The binder covers a patch of a SWIM-type domain-containing protein from Cyanophyceae, where strands bearing aromatic and aliphatic side chains meet polar loops and the edge of a helix.

Target: MTTKTATDLIYTAANAARILGKRFSNLVIEIWANVVYLHGSKISRFVSKTAFKQMFVEFRKAGAKALTVTANLFVPNTYKVRNETKGTAYDVLIIDRHITCGCEDYTAQYDAMGKGVCKHGYAVLNHLGYNCLADYLRA

Starting nanobody: QVQLVESGGGLVQPGGRLRLSCAASGFTFSESPMQWYRQSPGTERELVAAIFPDDGFTDYGDSVKGRFTISRDNAKTTVYLEMNSLKPEDTATYYCSASTKYNSYWGRGTQVTVSS

A model of the two together, with the target as the first chain:
């Protein structure tokens, strides 16, 4: 089994469906030098690579809005992030210019890109008053 | 051979406006995705705007949405970028780009400087 690349994580049928506003059967995602060509039985359309990268982030930011964040009063830079509907929780740690999480999404992003922010990371950033990791690190 | 020639850059005060043009030749313009990118010294080149051939869909970078408008004129084989409400952060070299399946083509760029 090969490790997923950044390309494998970003240019997905799920992400394309979010950009297009609906899912298309048998969608082909053709990655050109600067643009992405989406085609199938009922679609033929170009989309920017930027739109895919933006949607990748926005989907996670949107998912973060449903999460509850509690700071660990005993361990600095550590937060518990809960999905009260699913009854799940993850520990998020800000360390060495990363906002880390034990979830599958963060792990996949880190394995593919050496960095990343999952929805749990965005929830912690929102709790701290920031919209993205870059803004937090600049402060 | 493909040629992309940008023009319309210059010095403008914050809140001002500029219109960039990119004259294109040497390829089937009406079938090609066209883009504007920008780059400041010490940064990576970033997408400003894209316009697509089939239905004229456009994409914009987050920092320029609502302020910039990309358009194209197939008869003149020219793509435009209308820039309004300019900010010092918009200071960069702006590049026109055309895409095919295997290649991207780039103009030489035009400088935009936003300063009081």

Numbering is sequential along each chain, not by an antibody scheme. All structures and binding outcomes here are computational estimates, and none has been measured.

Initially, the binder's Pro33 rests against target Trp32, Val35 and Phe46, while its Phe52 covers Phe46, Val47 and Ser48. Binder Asp59 hydrogen-bonds to target Ser48, binder Ser97 does so to Asn34, and binder Lys101 forms a salt bridge with Glu30. Each candidate is compared with the baseline, the best design so far. Substitutions always refer to the binder.

## Candidate 1

What do D59Y in CDR2 and S104Q in CDR3 do?

Result: The candidate is far inferior by the score, and no reliable pose emerges. Asp59 bonds to both the side chain and backbone of target Ser48, an arrangement that bulky tyrosine may disrupt. Ser104 only grazes target Ala33 and Asn34.

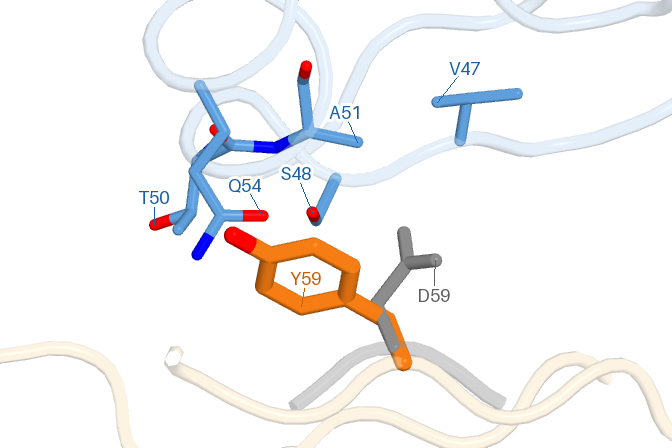
D59Y overlaid on the earlier pose near target Ser48 and Thr50, with the old side chain gray, the new one orange and target residues blue. The close-ups each come from a single predicted structure, whose polar contacts are dashed; some don't hold up in repeat predictions, and the text doesn't count them.

## Candidate 2

How does S32A in CDR1 fare with Y102K in CDR3?

Result: Superior by the score, this becomes the baseline. Neither position contacts the target steadily, before or after, but binder Ser104 gains a hydrogen bond to target Asn34. The effect may be indirect, through loop shape, and cannot be assigned to either substitution.

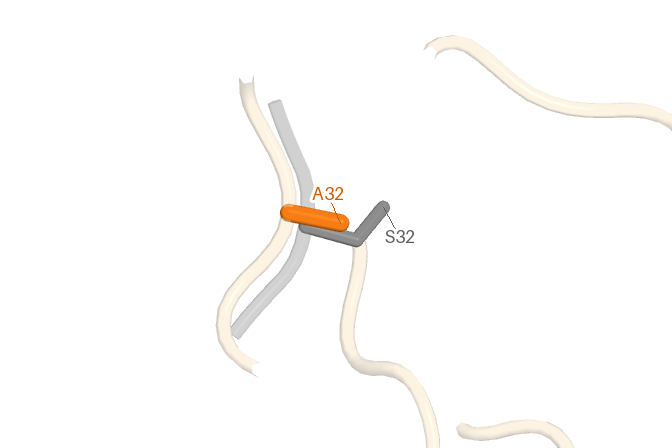
S32A, with no target residue near enough to draw.

## Candidate 3

What follows from P33H in CDR1 and F57K in CDR2?

Result: By the score it is far inferior, and its placement is uncertain. Pro33's contacts with target Trp32, Val35 and Phe46 are at stake, as is Phe57's packing against target Arg45. Lysine might repel that arginine.

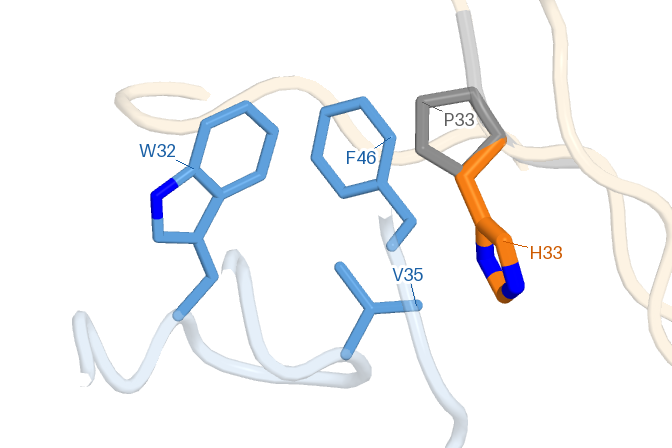
P33H overlaid on the earlier pose beside target Trp32, Val35 and Phe46.

## Candidate 4

What happens when S97G and K101S shorten two CDR3 side chains?

Result: The pair proves far inferior by the score, leaving no dependable model. Glycine lacks the hydroxyl with which Ser97 can bond to target Asn34, and serine offers target Trp32 less surface than Lys101 does.

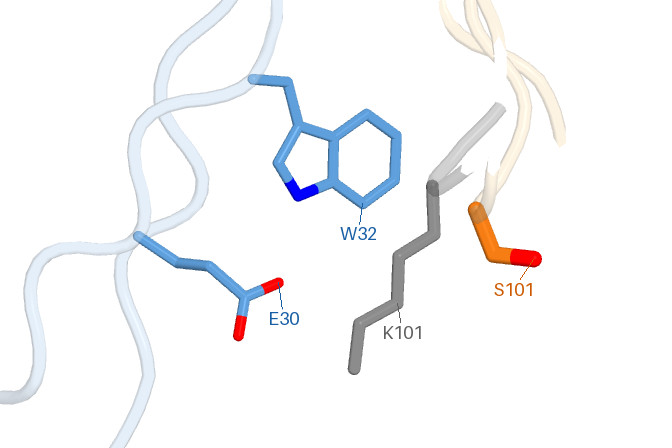
K101S overlaid on the earlier pose near target Glu30 and Trp32.

## Candidate 5

How do F52Q in CDR2 and S97D compare with the baseline?

Result: They are far inferior by the score, with the pose unresolved. Glutamine replaces the ring lying on target Phe46, Val47 and Ser48, while aspartate brings a charge to the contact with Asn34. Either could be costly.

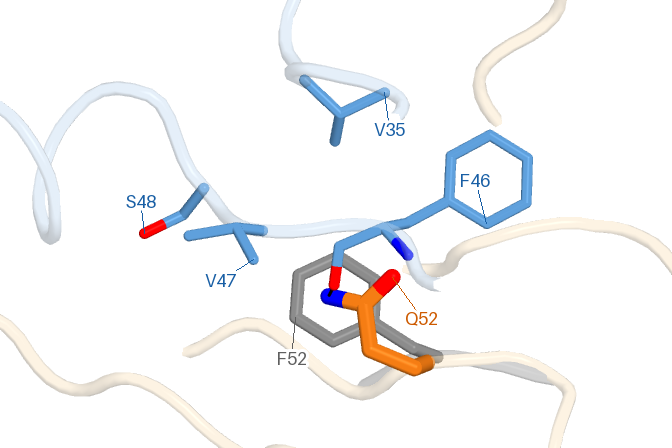
F52Q beside target Phe46, Val47 and Ser48.

## Candidate 6

What comes of F52L with T100R in CDR3?

Result: The score marks this candidate as far inferior, and it has no trustworthy pose. Leucine stays hydrophobic but may cover target Phe46 less well than a flat ring. Arginine adds bulk and charge where Thr100 just brushes target Trp32.

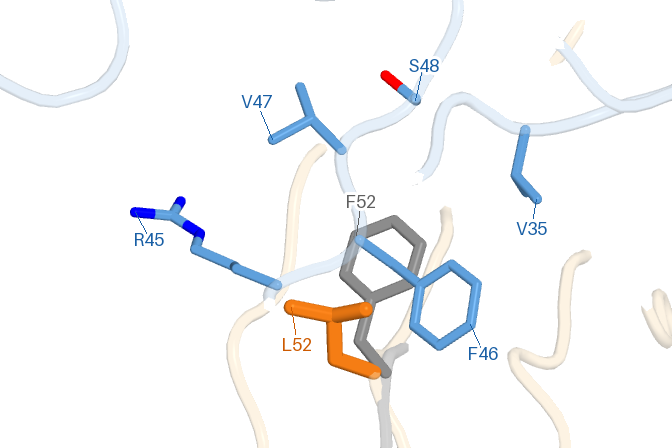
F52L overlaid on the earlier pose near target Val35 and Phe46.

## Candidate 7

What is the effect of two valines, D59V and S104V?

Result: This design is far inferior by the score and cannot be placed reliably. Valine's side chain cannot hydrogen-bond, so the links from Asp59 to target Ser48 and from Ser104 to target Asn34 are probably both forfeited.

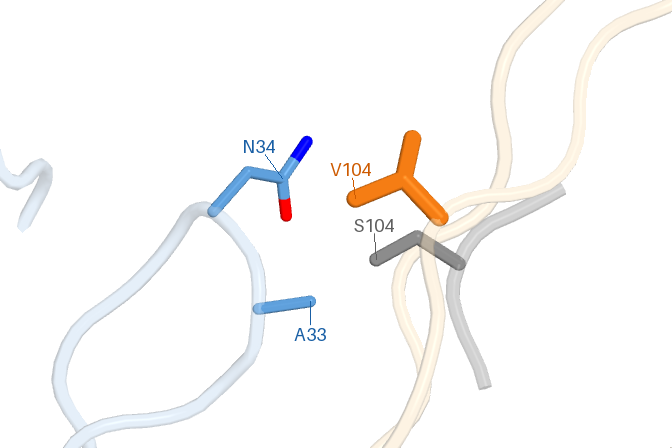
S104V next to target Ala33 and Asn34.

## Candidate 8

How does P53I in CDR2 do alongside K101Y?

Result: It is far inferior by the score, without a settled pose. Pro53 touches target Phe46 and may also hold CDR2 in shape. Tyrosine could in principle stack on target Trp32, Lys101's partner, but no benefit is apparent in this pairing.

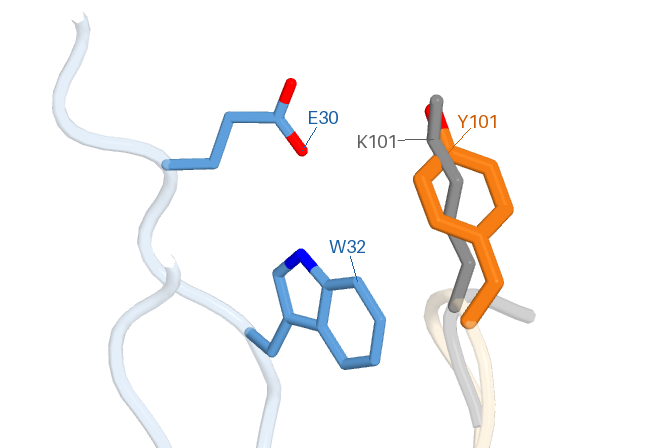
K101Y near target Glu30 and Trp32.

## Candidate 9

What do F52Y and D59N do together?

Result: Though chemically modest, they are far inferior by the score and yield no convincing complex. One adds a hydroxyl and the other removes a charge. Both residues contact target Ser48 in the baseline, which may leave little room for adjustment.

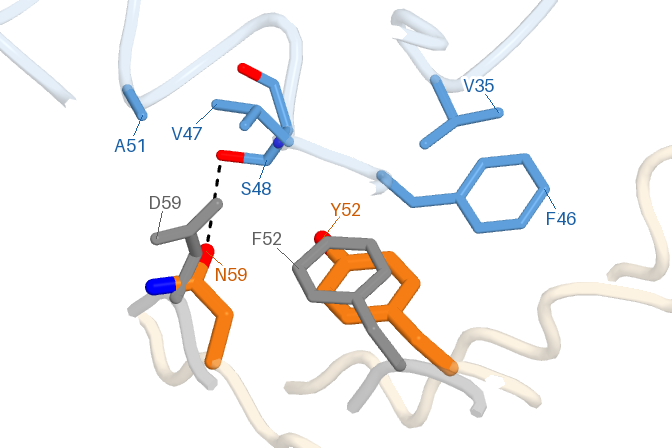
F52Y and D59N near target Phe46, Val47 and Ser48.

## Candidate 10

What if D59N is paired with S99T in CDR3?

Result: The outcome is far inferior by the score, though a pose is obtained. Asn59 keeps one hydrogen bond to target Ser48 but loses the bond to its backbone. Position 99 trades packing on target Trp32 for packing and a hydrogen bond with Asn34, while binder Ser104 loses its own bond there. The lost bonds plausibly outweigh the new one.

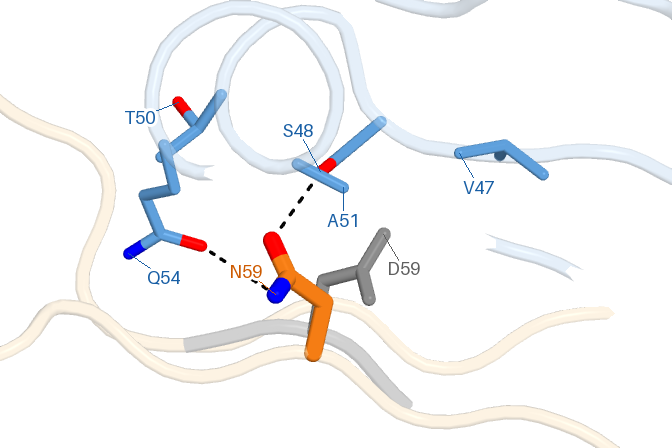
D59N beside target Val47, Ser48 and Thr50.

## Candidate 11

And if F52Y is combined with K101S?

Result: This one is inferior by the score. Tyr52 still lies on target Phe46 and Val47, adds Val35 and hydrogen-bonds to the Ser48 backbone. Ser101 still touches target Trp32. These contacts do not readily explain the decline.

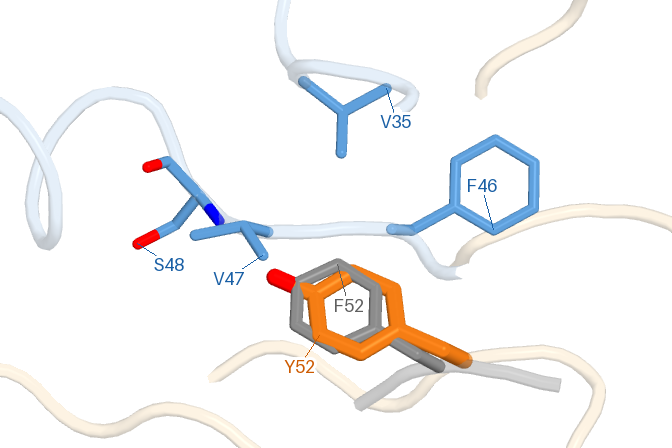
F52Y among target Val35, Phe46, Val47 and Ser48.

## Candidate 12

How do F52L and F57V affect the design?

Result: They leave it far inferior by the score, with no credible pose. Both CDR2 rings give way to smaller aliphatic groups, which probably cover less of the target stretch from Arg45 to Ser48.

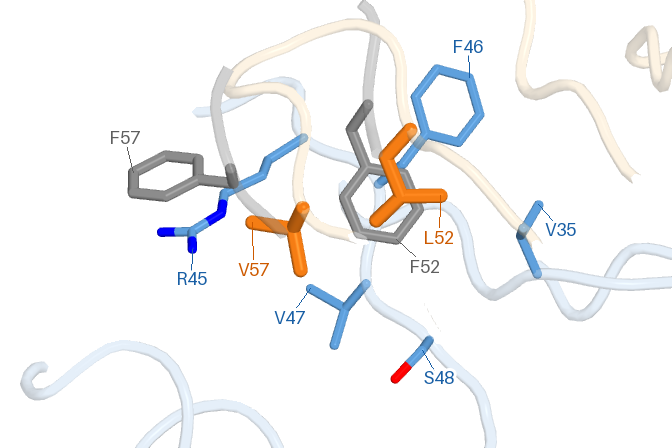
F52L and F57V near target Arg45, Phe46 and Val47.

## Candidate 13

What does P33Y bring with S97K?

Result: The combination is far inferior by the score, and its binding mode is unclear. Tyrosine may crowd target Trp32, Val35 and Phe46, where proline fits. Lysine is much longer than the serine that bonds to target Asn34.

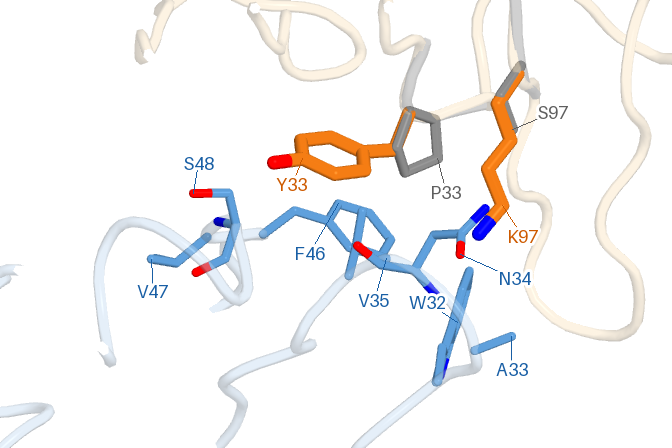
P33Y and S97K overlaid on the earlier pose near target Trp32, Asn34 and Phe46.

## Candidate 14

How does P33Y fare with F57Q?

Result: Again the candidate is far inferior by the score and lacks a firm pose. The recurrence casts suspicion on Tyr33, but removing the Phe57 ring from target Arg45 could also be responsible.

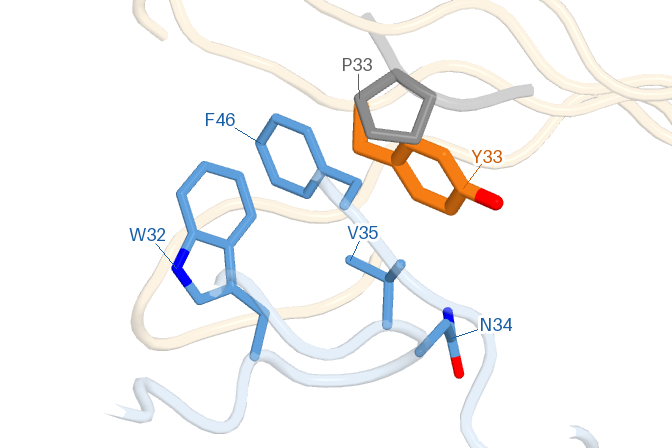
P33Y beside target Trp32, Val35 and Phe46.

## Candidate 15

What about F52T with D55W, both in CDR2?

Result: By the score, the pair is far inferior, with no well-defined complex. Threonine is probably too small to replace Phe52 on target Phe46, Val47 and Ser48. Tryptophan enters where Asp55 has no stable contact, and its effect is unknown.

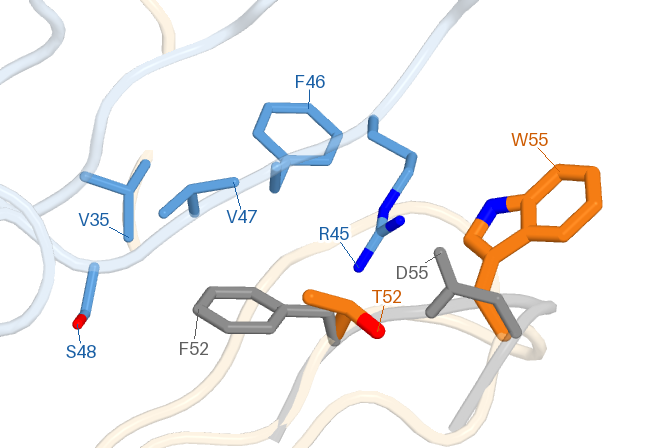
F52T and D55W near target Arg45, Phe46 and Val47.

## Candidate 16

What happens when P33H accompanies S104G?

Result: The candidate is superior by the score and becomes the baseline. The pose shifts, with His33 lying against target Trp32 and Phe46 but no longer Val35. Gly104 gives up the hydrogen bond to target Asn34, only skimming it and Ala33.

Elsewhere, binder Gln35 now meets target Val35, and binder Tyr37 bonds to the Asn34 backbone and rests on Ser48. Binder Leu47 leaves target Thr50, and Phe52 leaves Val47 and Ser48. Histidine may suit its aromatic neighbours while glycine lets the binder resettle, though neither is tested alone. Candidate 3 also carries P33H, so its poor showing may reflect F57K or the absence of Gly104.

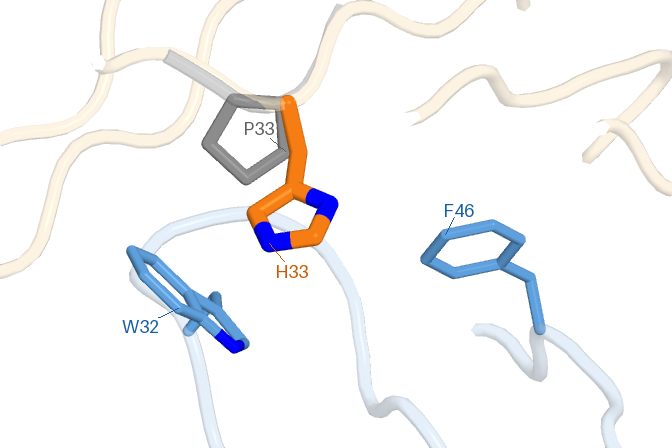
P33H beside target Trp32 and Phe46, with the old binder overlaid on the new pose.

## Candidate 17

What do H33K and T100G do from here?

Result: They are far inferior by the score, and the pose becomes unreliable. Lysine puts a flexible, charged chain where a ring meets target Trp32 and Phe46. Thr100 only lightly touches target Trp32 and Ala33, but glycine might loosen CDR3.

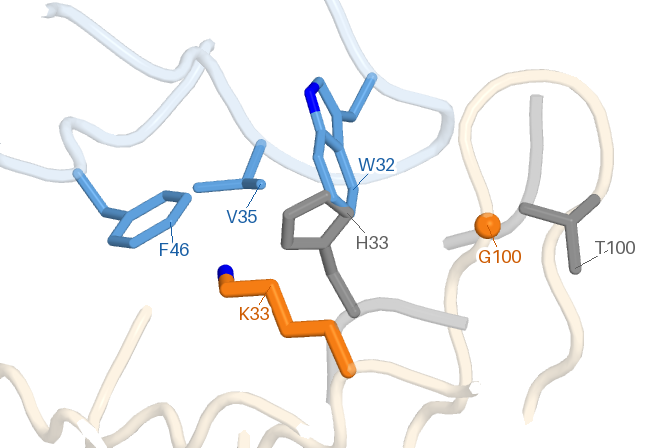
H33K and T100G near target Trp32, Val35 and Phe46.

## What the target wants

The best design is candidate 16, carrying S32A, P33H, Y102K and S104G. It is far superior to the start by the score, and its interface is confidently predicted.

Final nanobody: QVQLVESGGGLVQPGGRLRLSCAASGFTFSEAHMQWYRQSPGTERELVAAIFPDDGFTDYGDSVKGRFTISRDNAKTTVYLEMNSLKPEDTATYYCSASTKKNGYWGRGTQVTVSS

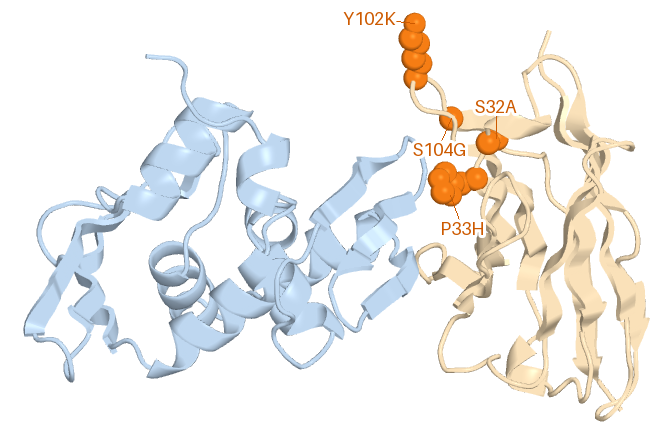
The final complex, target pale blue and binder pale orange, with side chains that differ from the start as orange spheres.

The predictions favor covering target Phe46 with rings and nonpolar groups, here the binder's His33, Leu47, Ala50, Phe52 and Phe57. Binder His33 and Lys101 also cover target Trp32. Target Asn34 takes hydrogen bonds from binder Tyr37, Ser97 and Ser99 and from the backbones of Ala98 and Tyr105. Acidic side chains suit target Arg45, which forms salt bridges with binder Asp59 and Asp62 in the final pose.

On the binder, the predictions favor phenylalanine at 52 and 57, aspartate at 59, serine at 97, and histidine at 33 together with glycine at 104. They discourage replacing the CDR2 rings, neutralizing Asp59, or putting tyrosine or lysine at 33. Because every substitution comes paired with another, these preferences remain inferences.